The antibody Fv studied here covers a patch of loops and neighbouring helix on its target, a DUF433 domain-containing protein from Rhodohalobacter. The loops mix charged, polar and nonpolar side chains, while the helix presents a threonine and a tyrosine. Every structure below is a computer model, and every binding outcome is a prediction drawn from those models, with nothing measured.

Target sequence: MAPGNNPIEKRKDVLGGTPVFKSTRVPVSTFFEYLELGHTINDFLNDFPTVSREQAIQVLEKFKDQLLQPQ

Starting antibody: VH: DVQLQESGPGLVKPSQSLSLTCSVTGYSISEYFLWNWIRQFPGNKLEWMGYIDNDGNTYYNPSLKNRVSITRDTSKNQFFLKLNSVTAEDTARYYCTRDSDGSGYWGQGTLVTVSA VL: DIVMTQSQKFMSTSVGDRVSITCKASQNIRSFLAWYQQKPGQSPKLLIYSASRRATGVPDRFTGSGSGTDFTLTINNMKSEDLADYFCQQYFGDSFTFGAGTKLELK

Predicted structure:
Amino acid sequence: MAPGNNPIEKRKDVLGGTPVFKSTRVPVSTFFEYLELGHTINDFLNDFPTVSREQAIQVLEKFKDQLLQPQ
Amino acid sequence: DVQLQESGPGLVKPSQSLSLTCSVTGYSISEYFLWNWIRQFPGNKLEWMGYIDNDGNTYYNPSLKNRVSITRDTSKNQFFLKLNSVTAEDTARYYCTRDSDGSGYWGQGTLVTVSA
Amino acid sequence: DIVMTQSQKFMSTSVGDRVSITCKASQNIRSFLAWYQQKPGQSPKLLIYSASRRATGVPDRFTGSGSGTDFTLTINNMKSEDLADYFCQQYFGDSFTFGAGTKLELK
């Protein structure tokens, strides 16, 4: 993933430093919890409109790339 | 539809505690959002008091110091405000809200008067 | 504490006008800025979030702009139902603050 295009940020004064989607206060964990409960990406984006579809996809791609990296 | 409604005593004596209930319908307070108390003073000034998140963690306005506490009862889908040691300066309309980024859903507000 | 300043307490306007309401933050809040409309006897209603994004059901004559410390709410083609109090609010950190409000009045 390119260094200047990270979809995730942490700020100590936002939810105790919880990882959030960049430029939002929406936890990345909330996105995964939506999917784990059987909701669609569209359901998540409707409830959290400050998150763009591009950011949500970038998060999925980030973890896919991490899983595909050699040990 | 998500609806929030405030309830509690409209009159509180100085030095006592103010206690309010927010009753939520249409969404579980244990899922995914921030649940706030906000008050509006005479003269329309708005002040955020604090929130409780979906996991039960609380965050408070530092200017209220340790006078404020927010709790919840997820089985009744309610969250609560307690404000200790009130004075006439705590007279305001109190709102509960649901928030993600900014504030989205507001109750109608309940007027609380602090008077002897 | 992040102080939000709305320097105009009152603004006189007419139906059809373009109106701009300003809000200044005491520190950089990036785009974590919301605008609310409040009509007499009603709860505040969210108009704008993320400095420039309209909430659901808000007419496109309402636009928000700015980032950092200087923010503007603009109403194009002002209508009589737009006469209200307008508040800015920052949600940058874990402590939220509101501006003191700007009341739109008819000339």

Residues are numbered sequentially along each chain. At the start, light-chain Phe32, Tyr91, Asp94 and Phe96 gather around target Arg25, and light-chain Arg30 pairs with target Glu9. Heavy-chain aromatic rings rest on target Leu15, Tyr34 and Phe48, and heavy-chain Asp101 hydrogen-bonds to target Thr50. Each mutant is built on and compared with the reference, meaning the best design so far.

What is the expected binding outcome of light-chain Phe32 to Tyr, Phe92 to Tyr and Gly93 to Val? Probably improved binding, so this mutant becomes the reference. Light-chain Tyr32 keeps the ring's packing on target Ser23, Thr24 and Arg25, leaves Arg11, and adds hydrogen bonds to Glu9 and the backbone of Ser23 and Thr24. Light-chain Tyr92 meets target Arg11 just as phenylalanine did. Light-chain Val93 trades glycine's backbone hydrogen bond to target Arg25 for packing on Asp13. Because the substitutions arrive together, none can take the credit alone.

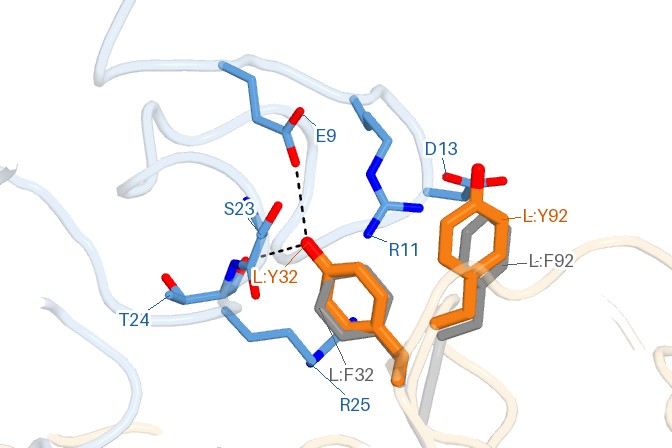
Light-chain Phe32 to Tyr and Phe92 to Tyr near target Glu9, Arg11 and Ser23 to Arg25, with old side chains gray, new ones orange and target residues blue. In every panel, a dashed line is a polar contact in that particular model; the text follows the consensus of the predictions, so the two can differ.

Will the target be bound less tightly after heavy-chain Ser100 to Tyr and light-chain Tyr49 to Met? No, about equally tightly by prediction, and the reference stays. In heavy-chain CDR3, serine touched only target Phe48, whereas tyrosine also reaches Val26 and Pro27. Light-chain Met49, in the framework, preserves packing on target Pro49 and Thr50, and light-chain Arg53 now packs there too. The extra contact brings no evident net benefit.

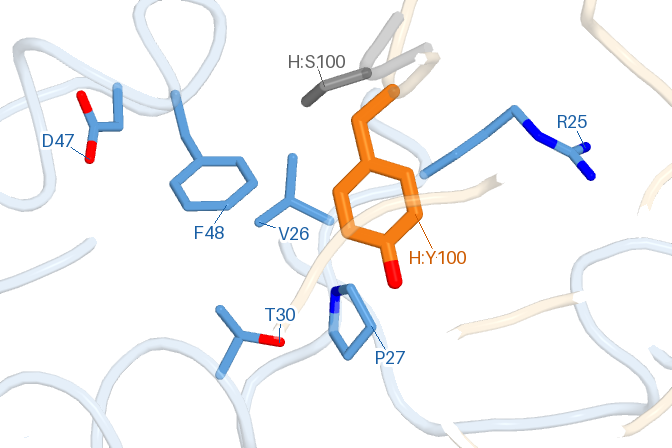
Heavy-chain Ser100 to Tyr beside target Val26, Pro27 and Phe48.

Is the mutant with heavy-chain Ser103 to Pro and light-chain Tyr32 to Phe a gain or a loss for binding? A predicted gain, and it becomes the reference. Light-chain Phe32 still packs on target Ser23, Thr24 and Arg25 but gives up tyrosine's hydrogen bonds, and light-chain Tyr91 loses a backbone hydrogen bond to target Arg25. Heavy-chain position 103 has no lasting target contact in either form. The contacts do not explain the gain. Proline may stiffen CDR3, and the tyrosine hydroxyl appears dispensable.

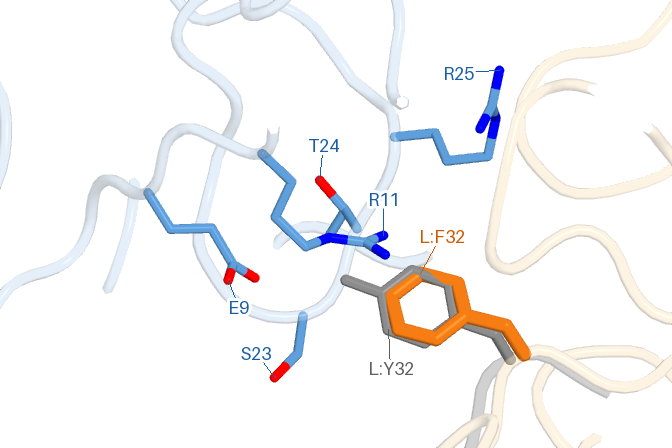
Light-chain Tyr32 to Phe beside target Glu9, Ser23, Thr24 and Arg25.

What should we expect from heavy-chain Phe33 to Arg and Tyr51 to Asp? Probably greatly diminished binding, so both are dropped. The original rings lay against target Phe48 and Leu15, respectively. The mutant cannot be placed reliably on the target, so its contacts are unknown. A plausible reason is that charged groups are costly to strip of water and make poor partners for these nonpolar side chains.

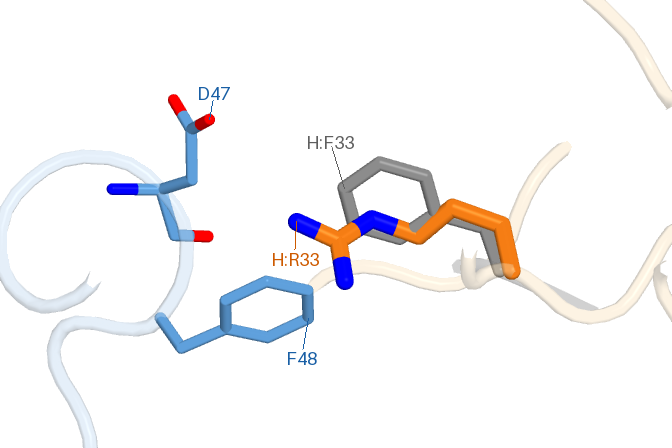
Heavy-chain Phe33 to Arg near target Asp47 and Phe48, with the mutant laid onto the reference pose.

Will the target be held less tightly after heavy-chain Glu31 to Arg, Tyr32 to Phe and Phe33 to Tyr? No, the prediction is more tightly, and this is the new reference. All three lie in CDR1. Heavy-chain Phe32 keeps target Thr30 and Tyr34, leaves Phe48, and picks up Glu33 and Leu37 along the helix. Heavy-chain Tyr33 maintains the packing on target Phe48, while heavy-chain Arg31 just grazes target His39, where glutamate had no stable contact. A ring without a hydroxyl may sit better on the helix, though that substitution is not tested alone.

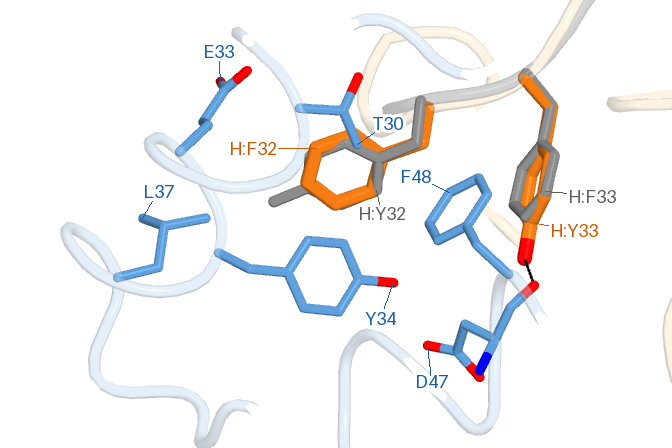
Heavy-chain Tyr32 to Phe and Phe33 to Tyr beside target Thr30, Glu33, Tyr34, Leu37 and Phe48.

Does binding gain or lose from light-chain Arg30 to Lys, Tyr91 to Trp and Tyr92 to Lys? It is predicted to lose heavily, and the reference stays. Before the change, these residues supplied a salt bridge to target Glu9, packing on Arg25, and packing plus a backbone hydrogen bond at Arg11, respectively. No trustworthy arrangement emerges for the mutant. Light-chain Lys92 would replace a ring with a positive charge beside target Arg11, and tryptophan may crowd the space around target Arg25.

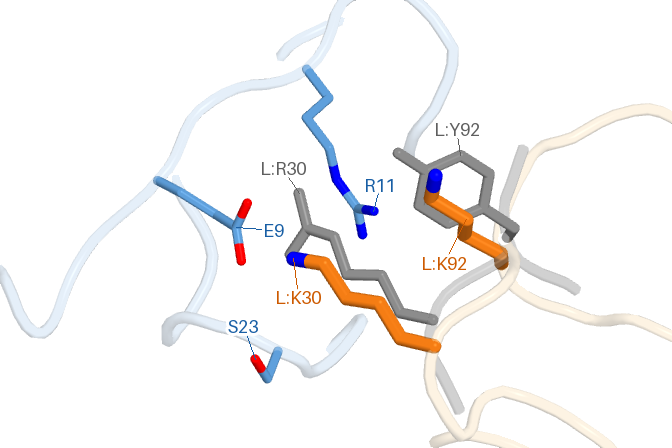
Light-chain Tyr92 to Lys and Arg30 to Lys near target Glu9, Arg11 and Ser23.

What is the likely effect of light-chain Arg30 to Ile, Tyr91 to Leu and Phe96 to Tyr? Probably diminished binding, so none is kept. Light-chain Ile30 no longer reaches the target, which removes the salt bridge to Glu9 along with a close like-charge encounter with Arg11. Light-chain Leu91 exchanges packing on target Arg25 for a backbone hydrogen bond, and light-chain Phe32 also slips off that arginine. Light-chain Tyr96 keeps its packing there and adds a hydrogen bond. The new bonds seem not to repay the lost charge pair and ring contacts.

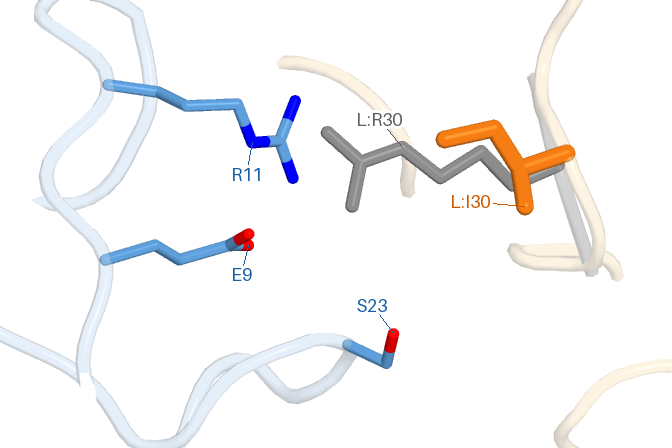
Light-chain Arg30 to Ile near target Glu9, Arg11 and Ser23.

Will the target be bound less tightly after heavy-chain Phe32 to Tyr with light-chain Asp94 to Phe and Phe96 to Glu? Yes, much less tightly in the prediction, and the reference stands. Light-chain Asp94 had a salt bridge to target Arg25, hydrogen bonds to the backbone of Asp13 and Leu15, and packing on Asp13 and Val14. Phenylalanine merely packs on target Val14 and Arg25. Heavy-chain Tyr32 shifts from target Glu33 and Leu37 back to Phe48, which heavy-chain Ser100 leaves.

Target Arg25 does find new partners: salt bridges from light-chain Glu96, which gives up the ring's packing, and heavy-chain Asp99, plus a backbone hydrogen bond from heavy-chain Ser100. This suggests that pairing its charge is not enough, and that aspartate's hold on the adjacent loop also matters.

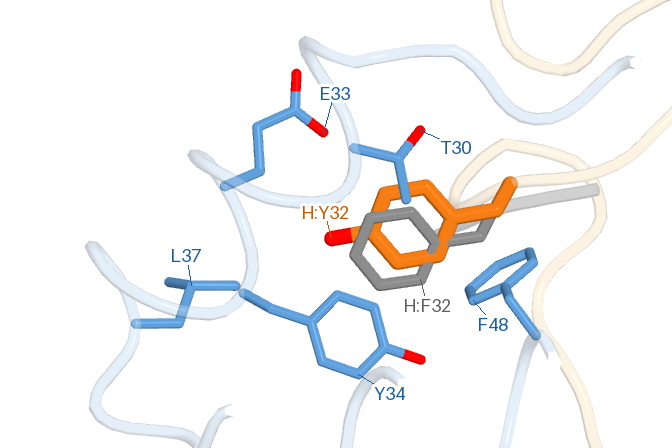
Heavy-chain Phe32 to Tyr beside target Thr30, Glu33, Tyr34, Leu37 and Phe48.

Would you call heavy-chain Tyr51 to Phe with light-chain Ser50 to Thr and Asp94 to Gly a gain or a loss? A large predicted loss, so the mutant is set aside. Its position on the target is uncertain. In the reference, heavy-chain Tyr51 packs on target Leu15 and light-chain Ser50 only brushes target Thr50, and both receive conservative replacements. The likelier cause is light-chain Gly94, which has no carboxylate for target Arg25 and may loosen CDR3.

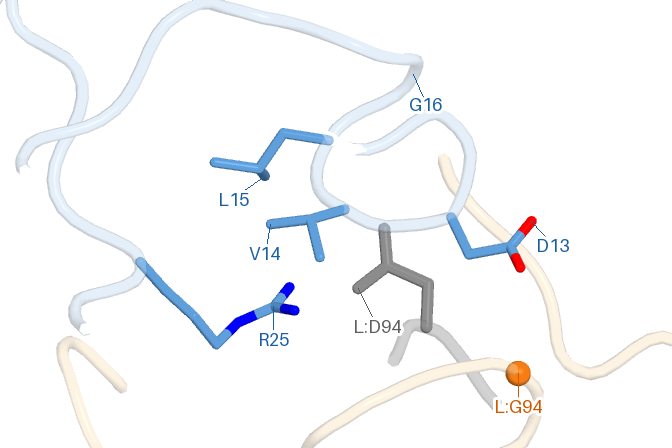
Light-chain Asp94 to Gly near target Asp13 to Gly16 and Arg25, with the mutant laid onto the reference pose.

What outcome is expected for heavy-chain Tyr51 to Asp with light-chain Arg30 to Gln and Tyr92 to Gln? Probably far weaker binding, leaving the reference in place. Modelling yields no dependable complex. The substitutions remove the ring on target Leu15, the positive partner of Glu9 and the ring on Arg11. Glutamine can form hydrogen bonds but offers neither a charge nor an aromatic face, so several losses may add up.

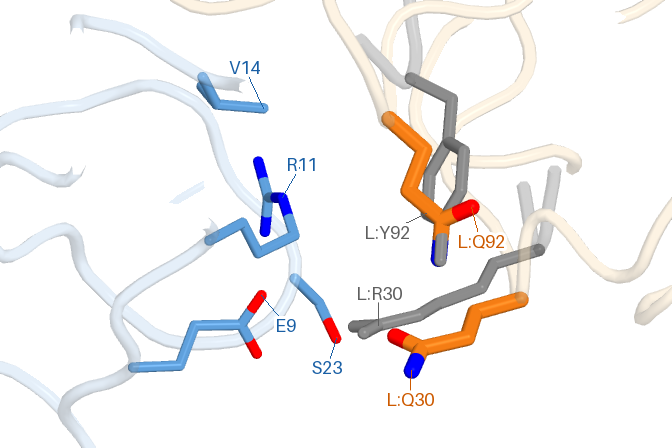
Light-chain Tyr92 to Gln and Arg30 to Gln near target Glu9, Arg11, Val14 and Ser23.

Will binding be weaker after heavy-chain Phe32 to Leu and light-chain Val93 to Ile? Yes, it is predicted to be far weaker, and neither is retained. Heavy-chain Leu32 touches only target Thr30, losing Glu33, Tyr34 and Leu37. Heavy-chain Tyr51 and Ser100 also come away from target Leu15 and Phe48, respectively. Light-chain Ile93 packs on target Asp13 as valine did, so suspicion falls on leucine. The helix seems to need a broad, flat ring, and being hydrophobic may not suffice.

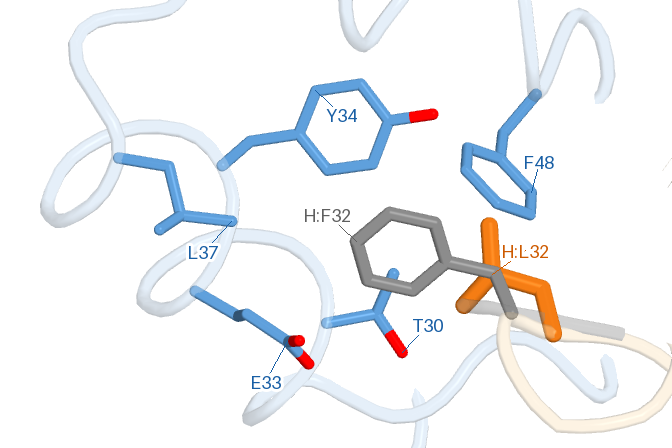
Heavy-chain Phe32 to Leu beside target Thr30, Glu33, Tyr34, Leu37 and Phe48.

Is heavy-chain Asp101 to Asn with light-chain Asp94 to Tyr a gain or a loss? By prediction a severe loss, so the reference is unchanged. The mutant has no reliable docked position. Heavy-chain Asp101 had packed on target Thr50 and hydrogen-bonded to it and to the backbone of Arg25. Asparagine is similar in shape but neutral, and generally a weaker acceptor. Light-chain Tyr94 cannot form the salt bridge to target Arg25 and may be too bulky beside Asp13 to Leu15.

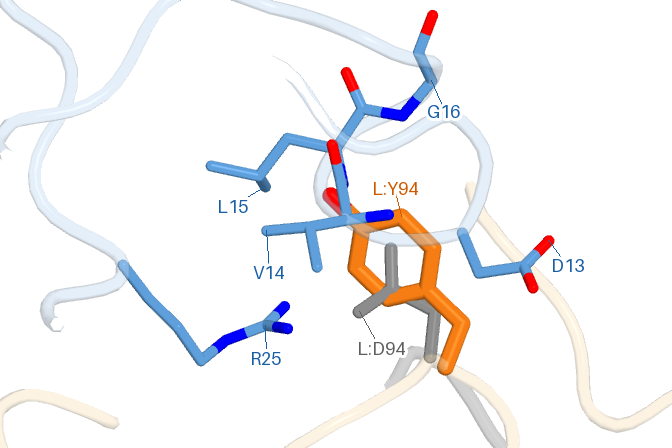
Light-chain Asp94 to Tyr near target Asp13 to Gly16 and Arg25, with the mutant laid onto the reference pose.

What is the expected outcome of heavy-chain Asp53 to Thr and Asp99 to Glu with light-chain Ser95 to Thr? Probably improved binding, making this the reference. None of the original residues touches the target consistently. Afterwards, only heavy-chain Thr53 in CDR2 comes into faint contact, with target Leu15, while heavy-chain Phe32 loses target Glu33. These contacts do little to explain the gain. Removing a charge near the leucine may help, as may subtle changes in loop shape.

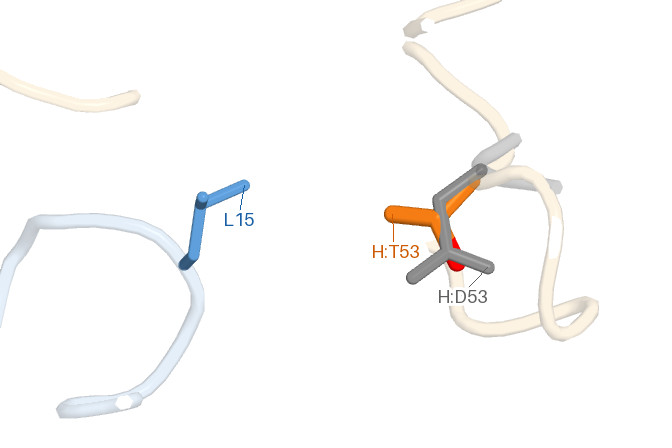
Heavy-chain Asp53 to Thr near target Leu15.

Will the target be bound less tightly after heavy-chain Phe32 to Tyr and Asp101 to Ile with light-chain Tyr49 to Ile? Yes, less tightly according to the models, so the reference remains. Heavy-chain Tyr32 moves from target Thr30 and Tyr34 to Phe48. Heavy-chain Ile101 still packs on target Thr50, but loses the packing on Thr24 and Arg25 and aspartate's hydrogen bonds, which a hydrocarbon side chain cannot make. Light-chain Ile49 keeps target Pro49, joined by light-chain Arg53, but loses target Thr50. Any of these losses could contribute.

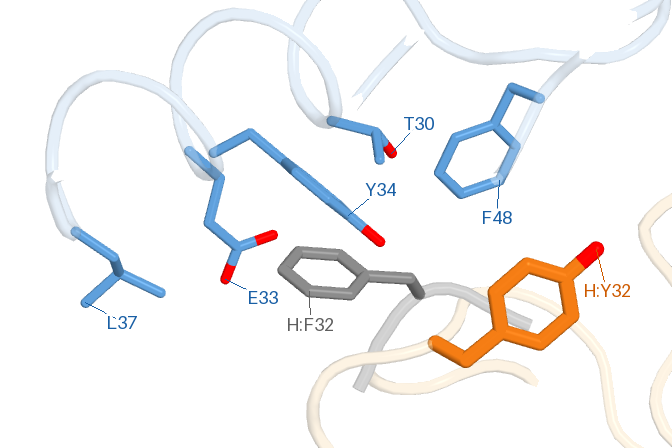
Heavy-chain Phe32 to Tyr near target Thr30, Tyr34 and Phe48.

Does binding gain or lose from heavy-chain Asp55 to Asn and Gly104 to Val with light-chain Tyr91 to Asp? Seemingly neither: the prediction is a wash, and the reference is kept. Both heavy-chain positions remain without lasting target contact. Light-chain Asp91 preserves packing on target Arg25 and adds a hydrogen bond through its own backbone. Heavy-chain Asp101 drifts from target Thr24 and Arg25, losing its bond to the Arg25 backbone, and packs on Val26 and Phe48. Heavy-chain Phe32 regains target Glu33. The gains and losses may cancel, and a ring at light-chain 91 appears not to be essential.

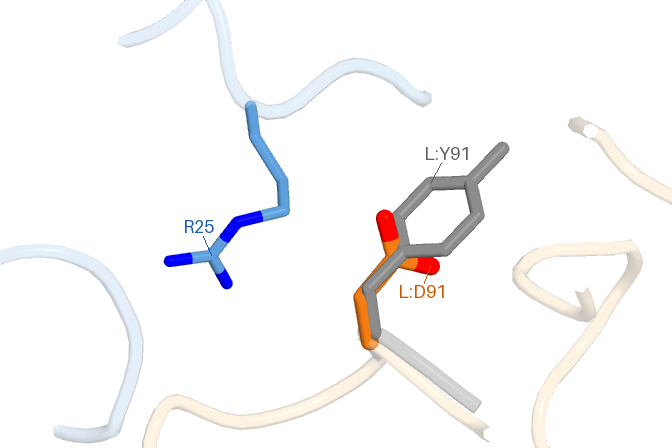
Light-chain Tyr91 to Asp beside target Arg25.

The best design overall is therefore the mutant that introduced heavy-chain Thr53. It carries heavy-chain Arg31, Phe32, Tyr33, Thr53, Glu99 and Pro103, with light-chain Tyr92, Val93 and Thr95. It is predicted to bind far better than the starting antibody, and its interface is modelled with confidence.

Final antibody: VH: DVQLQESGPGLVKPSQSLSLTCSVTGYSISRFYLWNWIRQFPGNKLEWMGYITNDGNTYYNPSLKNRVSITRDTSKNQFFLKLNSVTAEDTARYYCTRESDGPGYWGQGTLVTVSA VL: DIVMTQSQKFMSTSVGDRVSITCKASQNIRSFLAWYQQKPGQSPKLLIYSASRRATGVPDRFTGSGSGTDFTLTINNMKSEDLADYFCQQYYVDTFTFGAGTKLELK

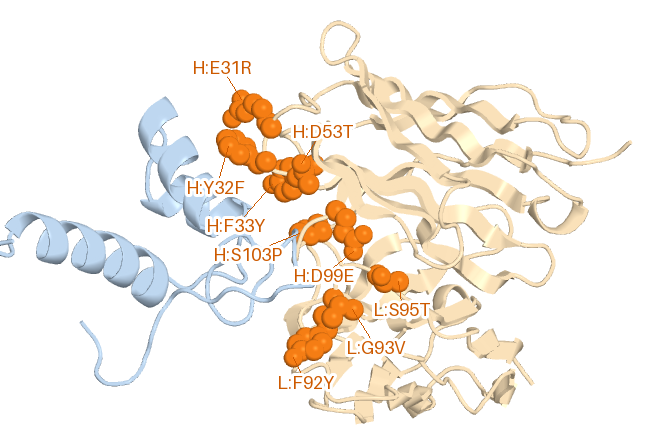
The whole final complex, with the target pale blue, the antibody pale orange and side chains that differ from the start shown as orange spheres.

What does this target want from a binder? The predictions favor a compact acid at light-chain 94, pairing with target Arg25 and holding the backbone of Asp13 and Leu15, with light-chain Phe32 and Phe96 packed against the arginine. They also favor heavy-chain Asp101 for hydrogen bonds at target Thr50 and the Arg25 backbone, and light-chain Arg30 opposite target Glu9. Aromatic rings are preferred at heavy-chain 32, especially phenylalanine, on target Thr30 and Tyr34, at heavy-chain 33 on Phe48, at heavy-chain 51 on Leu15, and at light-chain 92 on Arg11.

The predictions argue against putting charges in place of those rings, shrinking heavy-chain 32 to leucine, or giving up either aspartate or light-chain Arg30. Each of these lessons is an inference from substitutions made in combination. Extra contacts alone do not ensure a better prediction, whereas modest changes at the edge of the interface can accompany one when the central contacts stay in place.